# Fitting a helical minibinder to a Gordonia kinase

A binder for this site has to cover a patch of apolar helical surface while accommodating the glutamates and arginines around its edge. Burying hydrocarbon is generally favorable, but taking water away from a charge is costly unless a partner replaces it. The site belongs to a non-specific serine/threonine protein kinase from Gordonia bronchialis.

Target sequence: MNLETGARFAGYRVLRMIGQGGMGQVYLVEHPHLGRLEALKLIAVDHGDPQFEERFTREARTAAALKHPGIVTIYHYGIEERTPWFTMDFVDGADLASGQHLTSAEVGVVIARAAEALDYAHHHDVVHRDVKPANIMVTRAEDSTALDRVVLLDFGIARLMSGARLTATSAFIGTFRYAAPEVLEGVSATDRADQYSLASTAFELLTGGRHSPPSTRVRWSRRS

Starting minibinder: MEEPKAYLKVMELIFQGMDPDFWDDYAEMLNDFFDVFEEEFPDSPGYEDFKKIFDEMRKAIKDGDEEKLFELFEKFKEKFL

Modelled complex:
């Protein structure tokens, strides 16, 4: 589903697309009553899972309960025309997959703040499962080069996808470049998986992409 | 200056996330880390101490000795934390 500029979706006025990936599309929208700018994400539907909408609602509710400065605020969620969606705070910055340059000191700040957010979530029994540069947004102070916000996106949403579908397409495989090996094998992921993914993300940022994550190698010998 | 600090945080995250059932995957990431760290900081104060401990960790990885690997990591944290 593609939303056009000026269209309404779930009551929100669509302004423009601001992102697109394997999990769905993200739009900048205006709240119908508050006039607040928000980010609205459409979730790609799993055609083979009759309980997809129920699982989505459960995961969205869990993510919306998290309140931490390093975790994006979820404002609302629902299902419109069989399409799951949620709205979140619009972070007017850039994700770390966009090619922005960070010094080693700045990567250290990202690690520290992301780890604090993950610790908070893990204490509340929520595992992210998809820590990667595209899910880390940063902003900078207006009159300074210092990082202002470091915000994690999409807590728990990756659980909507089955492990067996991780190798379905090359675009899908690229989405899991930073995934812990236990996530790729479809084993129950714990907080350890988030630590691995943050490490893999940070290592790539520090080396300018010279690090080659093990997850880019398919390990079919571990599957039947 | 602050550059080794961020790298040391990466190593700490790898150890925190390590799952024994996936030893080979984590071992590969650690070996890559040791190679990169030694390449980036060959002239840093304490380099010989880093290299000595990293060589011991490489041996523990090669031997599959998880207990020794974590013992070496605790020793590393005390010395360089």
């Amino acid at each position: 589903m593609n939303l056009e500029t000026g269209a309404r979706f779930a009551g929100y006025r669509v302004l423009r697309m601001i992102g697109q990936g394997g999990m769905g599309q993200v739009y900048l929208v205006e709240h119908p009553h508050l006039g607040r700018l928000e980010a609205l994400k459409l979730i790609a539907v799993d055609h083979g899972d009759p309980q997809f909408e129920e699982r989505f609602t459960r995961e969205a509710r869990t993510a919306a309960a998290l309140k931490h400065p390093g975790i994006v605020t979820i404002y609302h969620y629902g299902i419109e025309e069989r399409t799951p969606w949620f709205t979140m705070d619009f972070v007017d910055g850039a994700d770390l997959a966009s090619g922005q340059h960070l010094t080693s000191a700045e990567v250290g700040v990202v690690i520290a703040r992301a780890a604090e957010a993950l610790d908070y979530a893990h204490h509340h029994d929520v595992v992210h499962r998809d820590v990667k540069p595209a899910n880390i947004m940063v902003t900078r102070a207006e009159d300074s080069t210092a990082l202002d916000r470091v915000v994690l996106l999409d807590f728990g949403i990756a659980r909507l996808m089955s492990g067996a579908r991780l190798t379905a397409t090359s675009a899908f495989i690229g989405t899991f470049r930073y995934a812990a090996p236990e996530v790729l094998e479809g084993v129950s992921a714990t907080d350890r998986a988030d630590q691995y993914s943050l490490a893999s993300t940070a290592f790539e940022l520090l080396t300018g992409g010279r690090h080659s994550p093990p997850s880019t190698r398919v390990r079919w010998s571990r599957r039947s | 200056m602050e550059e080794p600090k961020a790298y040391l945080k990466v190593m700490e995250l790898i150890f925190q996330g390590m799952d024994p059932d996936f030893w080979d995957d984590y071992a590969e990431m650690l070996n890559d880390f040791f190679d990169v760290f030694e390449e980036e900081f060959p002239d840093s104060p304490g380099y010989e101490d880093f290299k000595k401990i990293f060589d011991e960790m490489r041996k523990a990885i090669k031997d599959g000795d998880e207990e020794k690997l974590f013992e070496l990591f605790e020793k590393f944290k005390e010395k360089f934390l």

None of these binders was made or assayed; all structures and binding effects were computed.

The binder had 81 residues, and every residue numbered above 100 here belongs to the target. Binder helix 1 lay against I111, L198, A199 and L206, while helix 2 covered P181, Y196 and F203. The loop between them passed E182 and R192. Each variant was built from the best design so far, and its replacements were kept only if it was predicted to improve on that design.

## The connecting loop and its flanks

The first variant was K9->Q + F22->V. In helix 1, K9 had rested against I111, and in the loop, F22 had covered P181, E182, E185 and R222. The variant's predicted affinity was lower than that of the starting design. Q9 stayed against I111 and added a hydrogen bond to the G108 backbone, whereas V22 only grazed E182. Losing the ring's broad coverage was a plausible cause, although the replacements were not separated.

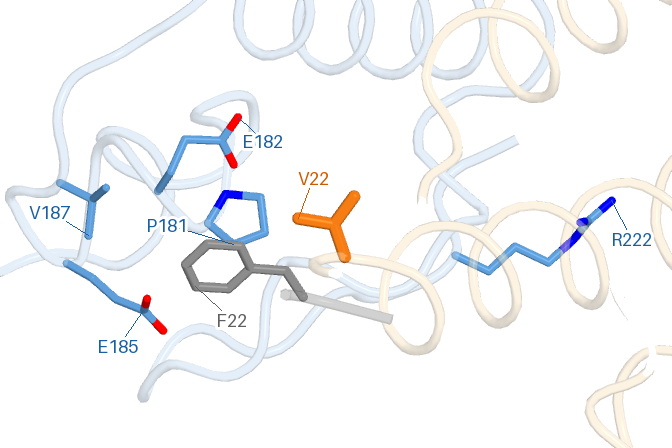
F22->V beside target P181, E182, E185 and R222, with the old side chain in gray, the new one in orange and target residues in blue. Here and below, any dashes link polar atoms that lie close in one sampled model; some don't hold up in repeat predictions, and the text doesn't count them.

D19->Y + D32->H replaced two aspartates. Loop residue D19 had sat near the like charge of E182, and D32 in helix 2 had just brushed F203, H211 and S212. The modelled grip on the target was far looser than before. The binder could not be placed reliably, so there were no new contacts to interpret and no way to apportion the loss.

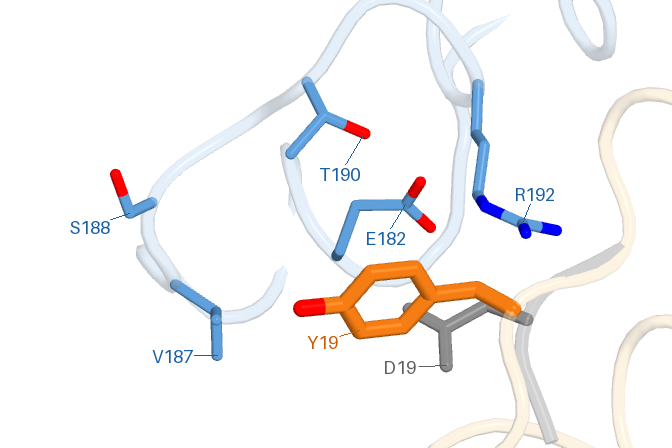
D19->Y near target E182, V187, S188, T190 and R192.

M18->D changed a loop residue whose backbone was hydrogen-bonded to R192. It was predicted to weaken binding greatly. The backbone bond survived, but packing changed elsewhere: K9 left I111, V10 left F203 and Y26 left P181, while L13, M29 and V36 found additional partners. A new carboxylate next to D19 may have disturbed the loop and, through it, the seating of both helices.

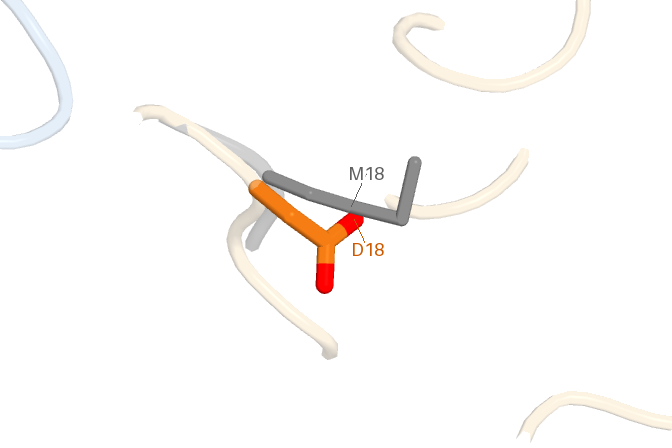
M18->D, with no target residue near enough to be drawn.

## Along helix 1 and around the loop

Y7->M removed a helix 1 tyrosine that had leaned on L206 and hydrogen-bonded to its backbone. What this produced in the model was weaker binding. M7 touched F203, L206 and T207 but could not supply that hydrogen bond, and both V10 and F33 lost contact with F203. Gains elsewhere, including a bond from D32 to the S212 backbone, apparently did not compensate.

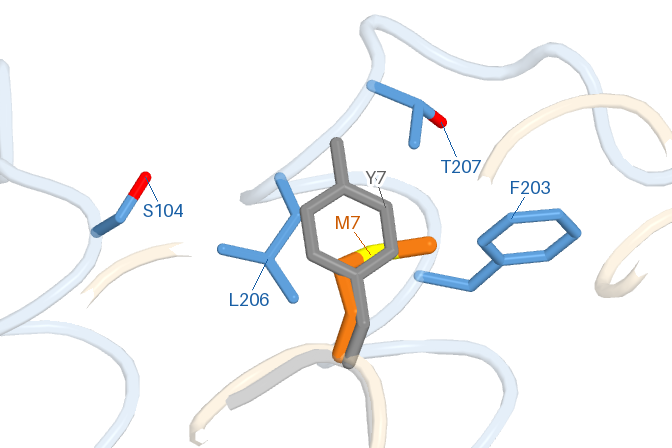
Y7->M among target S104, F203, L206 and T207.

F22->H + D32->T altered the loop ring lying over P181, E182, E185 and R222, along with the aspartate at the fringe of F203. The computed result was a loss in binding relative to the starting design. H22 hydrogen-bonded to E185 and T32 met F203, but Y26 lost its hold on P181 and E182, and F33 came away from F203. These indirect losses may have outweighed the gains, and either replacement could have caused them.

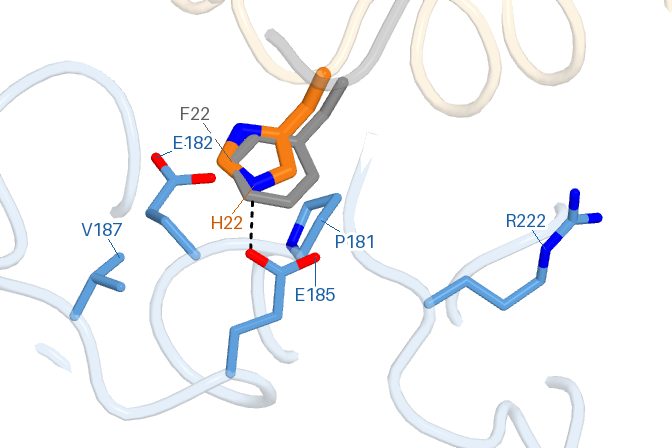
F22->H beside target P181, E182, E185 and R222.

L13->V shortened a helix 1 side chain that had nestled against L198 and A199. In short, the prediction was much worse binding. V13 still touched both and also met Q195, while A6 lost L206 and V36 gained T207. These modest changes hardly explained so large a drop. Valine's branched beta carbon may have suited both the helix and the local surface less well than leucine's shape.

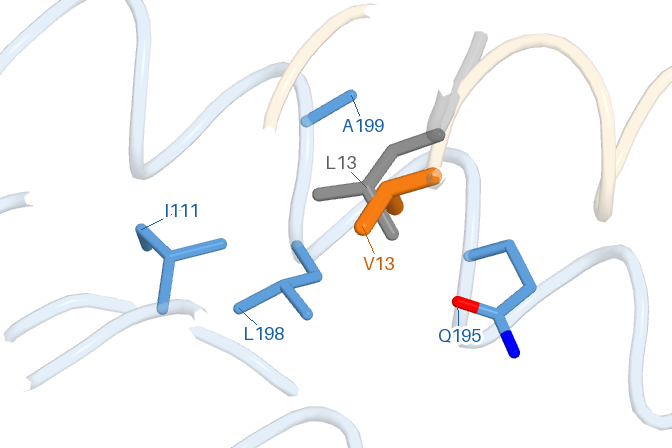
L13->V facing target I111, Q195, L198 and A199.

M18->I put a branched hydrocarbon at the loop position that met R192 through its backbone. Predicted affinity came out lower than for the starting design. The hydrogen bond remained and the contacts offered no explanation. Since both aspartate and isoleucine had fared badly, the long, unbranched methionine may have helped the loop hold its shape.

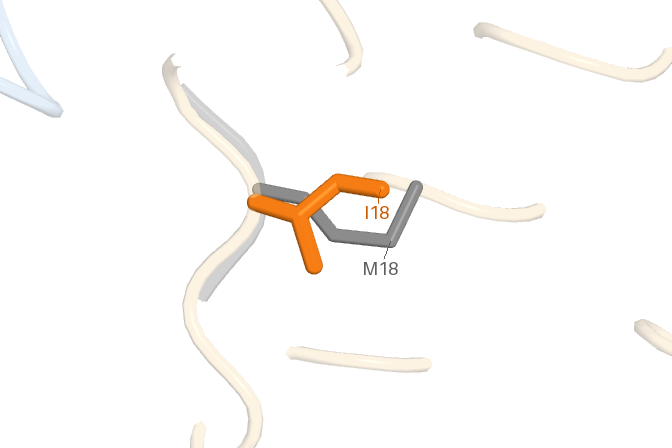
M18->I, with no target residue close enough to appear.

## The central patch and its rim

M29->F introduced a ring in helix 2, where methionine had lain across Y196, A199 and S200. The variant's predicted grip was tighter than before, and it became the best design so far. F29 kept those partners and extended to F203 and P214. The flat, fairly rigid side chain probably filled this largely apolar space more completely. It was carried forward.

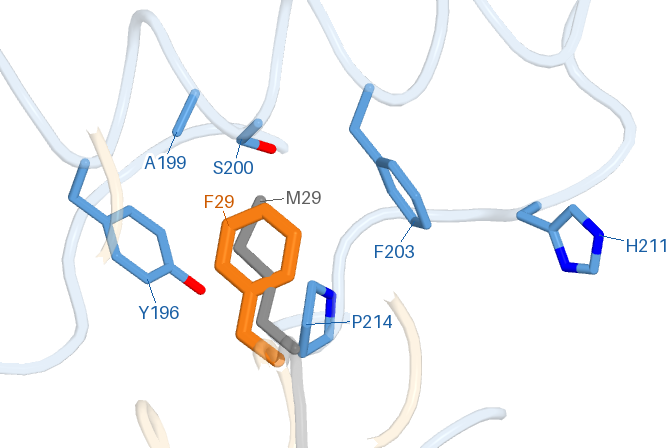
M29->F among target Y196, A199, S200, F203 and P214.

F22->H was then made alone in the F29 design, where F22 touched P181, E182 and E185. It had essentially no effect on predicted binding. H22 preserved the packing and added a hydrogen bond to E185, which perhaps only repaid the cost of desolvating a polar ring. This cast suspicion on D32->T in the earlier pair, although the backgrounds differed. F22 was retained.

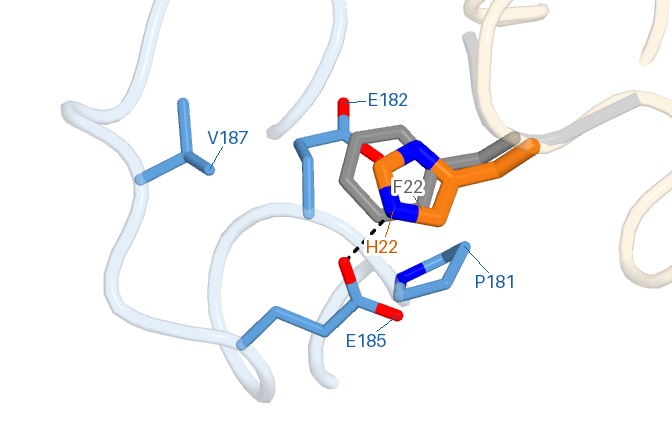
F22->H next to target P181, E182, E185 and V187.

E28->A + V36->A trimmed two helix 2 side chains. E28 had contacted P214 and R219, and V36 had contacted F203 and H211. What the pair produced was roughly unaltered binding in the model. A28 scarcely reached P214, A36 kept its partners, D32 settled against F203, and Y26 lost its hydrogen bond to E182. Neither original side chain seemed essential, perhaps because helix-friendly alanine offset small losses. The alanines were not kept.

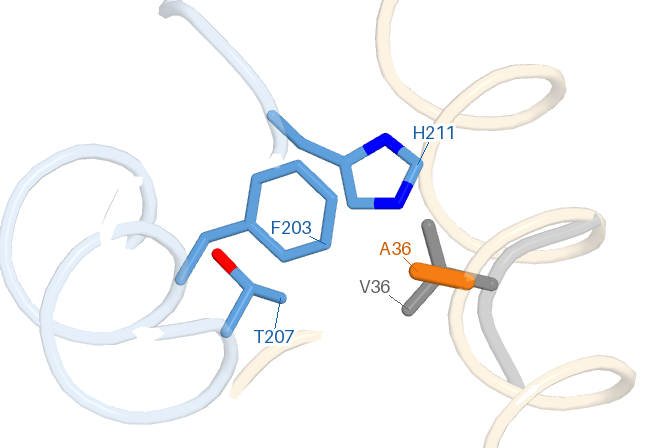
V36->A opposite target F203, T207 and H211.

L13->W placed the largest side chain where leucine had met L198 and A199. The computed result was a loss in binding relative to the best design so far. W13 also reached I111, A115 and A202, but K9 no longer touched I111. The indole probably crowded the site. Together with the valine result, this suggested a position that selected for leucine's size and shape.

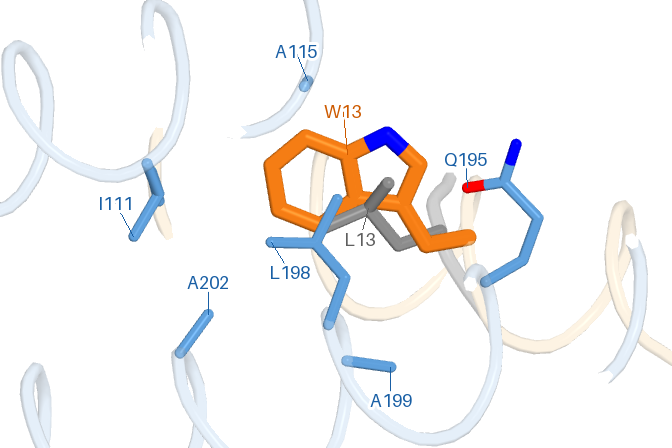
L13->W surrounded by target I111, A115, L198, A199 and A202.

F29->W enlarged the ring that spanned Y196, A199, S200, F203 and P214. Put briefly, binding was expected to be worse. W29 retained most of those neighbors but exchanged P214 for P213. With methionine, phenylalanine and tryptophan compared, the likeliest reading was that a phenyl ring matched the available space and an indole overfilled it.

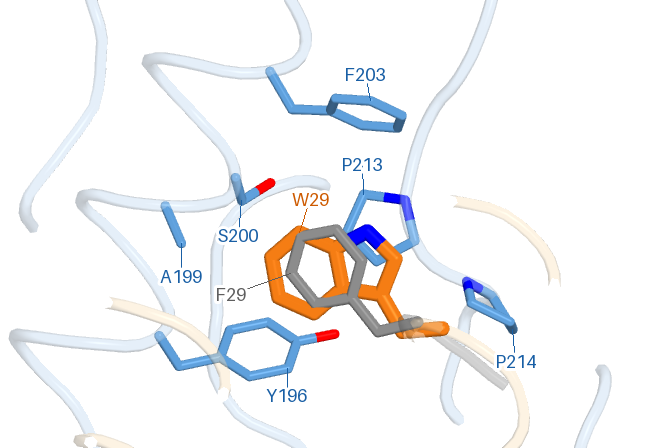
F29->W among target Y196, A199, F203, P213 and P214.

## The helix ends and the polar border

A6->V + Y26->K changed both helices. A6 had touched only L206, while Y26 had rested on P181 and Y196 and hydrogen-bonded to E182. Predicted affinity was higher than that of the best design so far, and both replacements were carried forward. V6 reached S104, V107 and G108 as well as L206. K26 remained against P181 and Y196 and formed a salt bridge with E182, and nearby D19 came against R192.

Valine may have filled a gap, while lysine offered a hydrocarbon stem for packing and a positive tip for the glutamate. Neither was tried alone, so the credit could not be assigned.

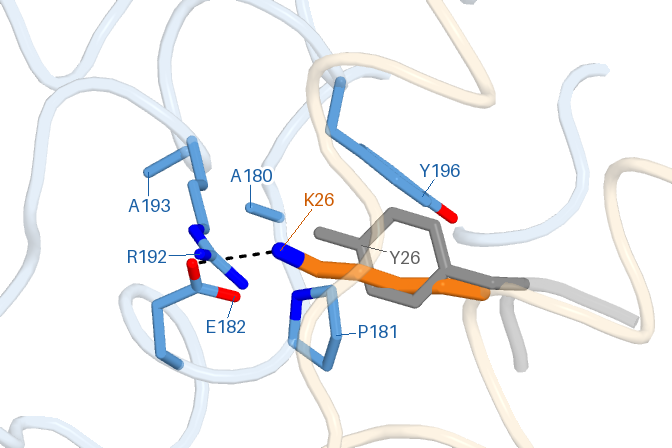
Y26->K beside target P181, E182, R192 and Y196.

In Y7->W + D32->I, the outgoing tyrosine had lain against L206 and T207 and bonded to the L206 backbone. D32, in this background, had formed a salt bridge with R217. The modelled grip was far looser than before. W7 hydrogen-bonded to S104 instead, and I32 traded the salt bridge for contact with F203, H211 and P214. The binder shifted, bringing I14 onto A199, S200 and F203, while V6 lost V107, V10 lost A199 and L13 lost L198. That reseating of helix 1 probably did the damage, whichever replacement drove it.

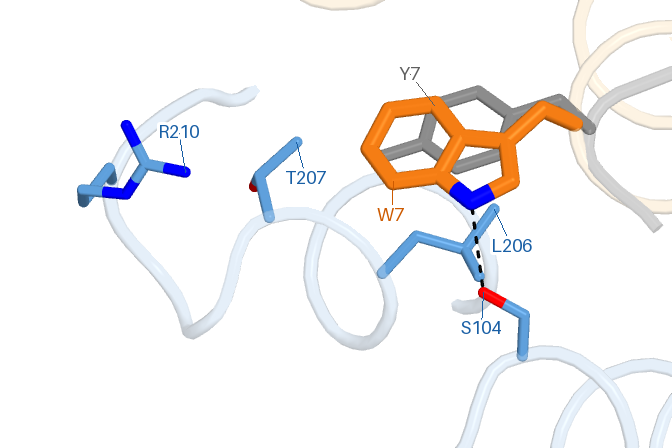
Y7->W near target S104, L206, T207 and R210.

Q16->N + D32->I shortened the helix 1 amide that touched Q195 and again replaced the aspartate paired with R217. The pair was predicted to weaken binding severely, and no dependable arrangement of the complex emerged to explain why. Every variant that replaced D32 had lost ground, which suggested a role for its charge, but each had also carried another replacement.

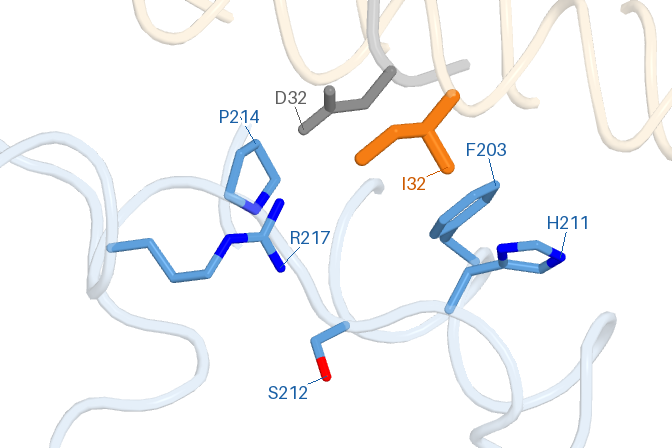
D32->I near target F203, H211, P214 and R217.

## The whole interface

The best design overall carried A6->V + Y26->K + M29->F. It was predicted to bind far better than the starting design, with a confidently modelled interface.

Final sequence: MEEPKVYLKVMELIFQGMDPDFWDDKAEFLNDFFDVFEEEFPDSPGYEDFKKIFDEMRKAIKDGDEEKLFELFEKFKEKFL

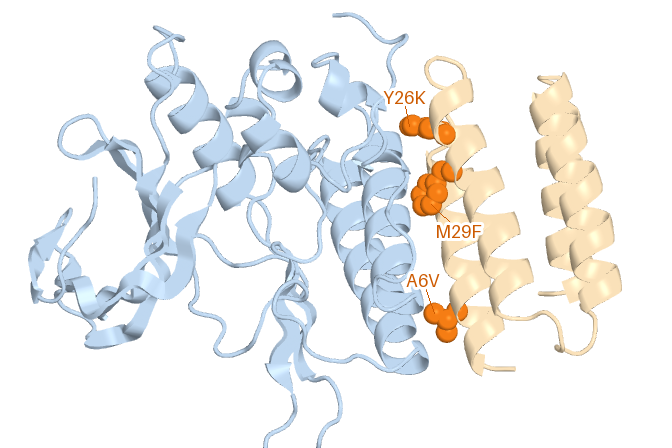
The final complex, with the target in pale blue, the binder in pale orange and the side chains from A6->V + Y26->K + M29->F as orange spheres.

The predictions favored a closely fitted apolar center. That meant phenylalanine at binder position 29, spanning target Y196 to P214, and leucine at 13 against L198 and A199, with V10 and F33 adding cover over F203. Tyrosine at 7 combined packing with a bond to the L206 backbone. Valine at 6 and lysine at 26 were favored as a pair, the first extending the packing and the second pairing with E182.

At the rim, the favored design presented D25, E28, D32 and E40 to target arginines, although E28 and V36 together tolerated alanine. Position 22 accepted either a phenyl or an imidazole ring, and position 18 did best as methionine. The predictions argued against tryptophan at 13 or 29, valine at 13 and methionine at 7, and, less certainly, against losing the ring at 22 or the aspartate at 32. Reaching more of the target was not enough by itself: the favored replacements extended the interface while leaving the existing packing in place.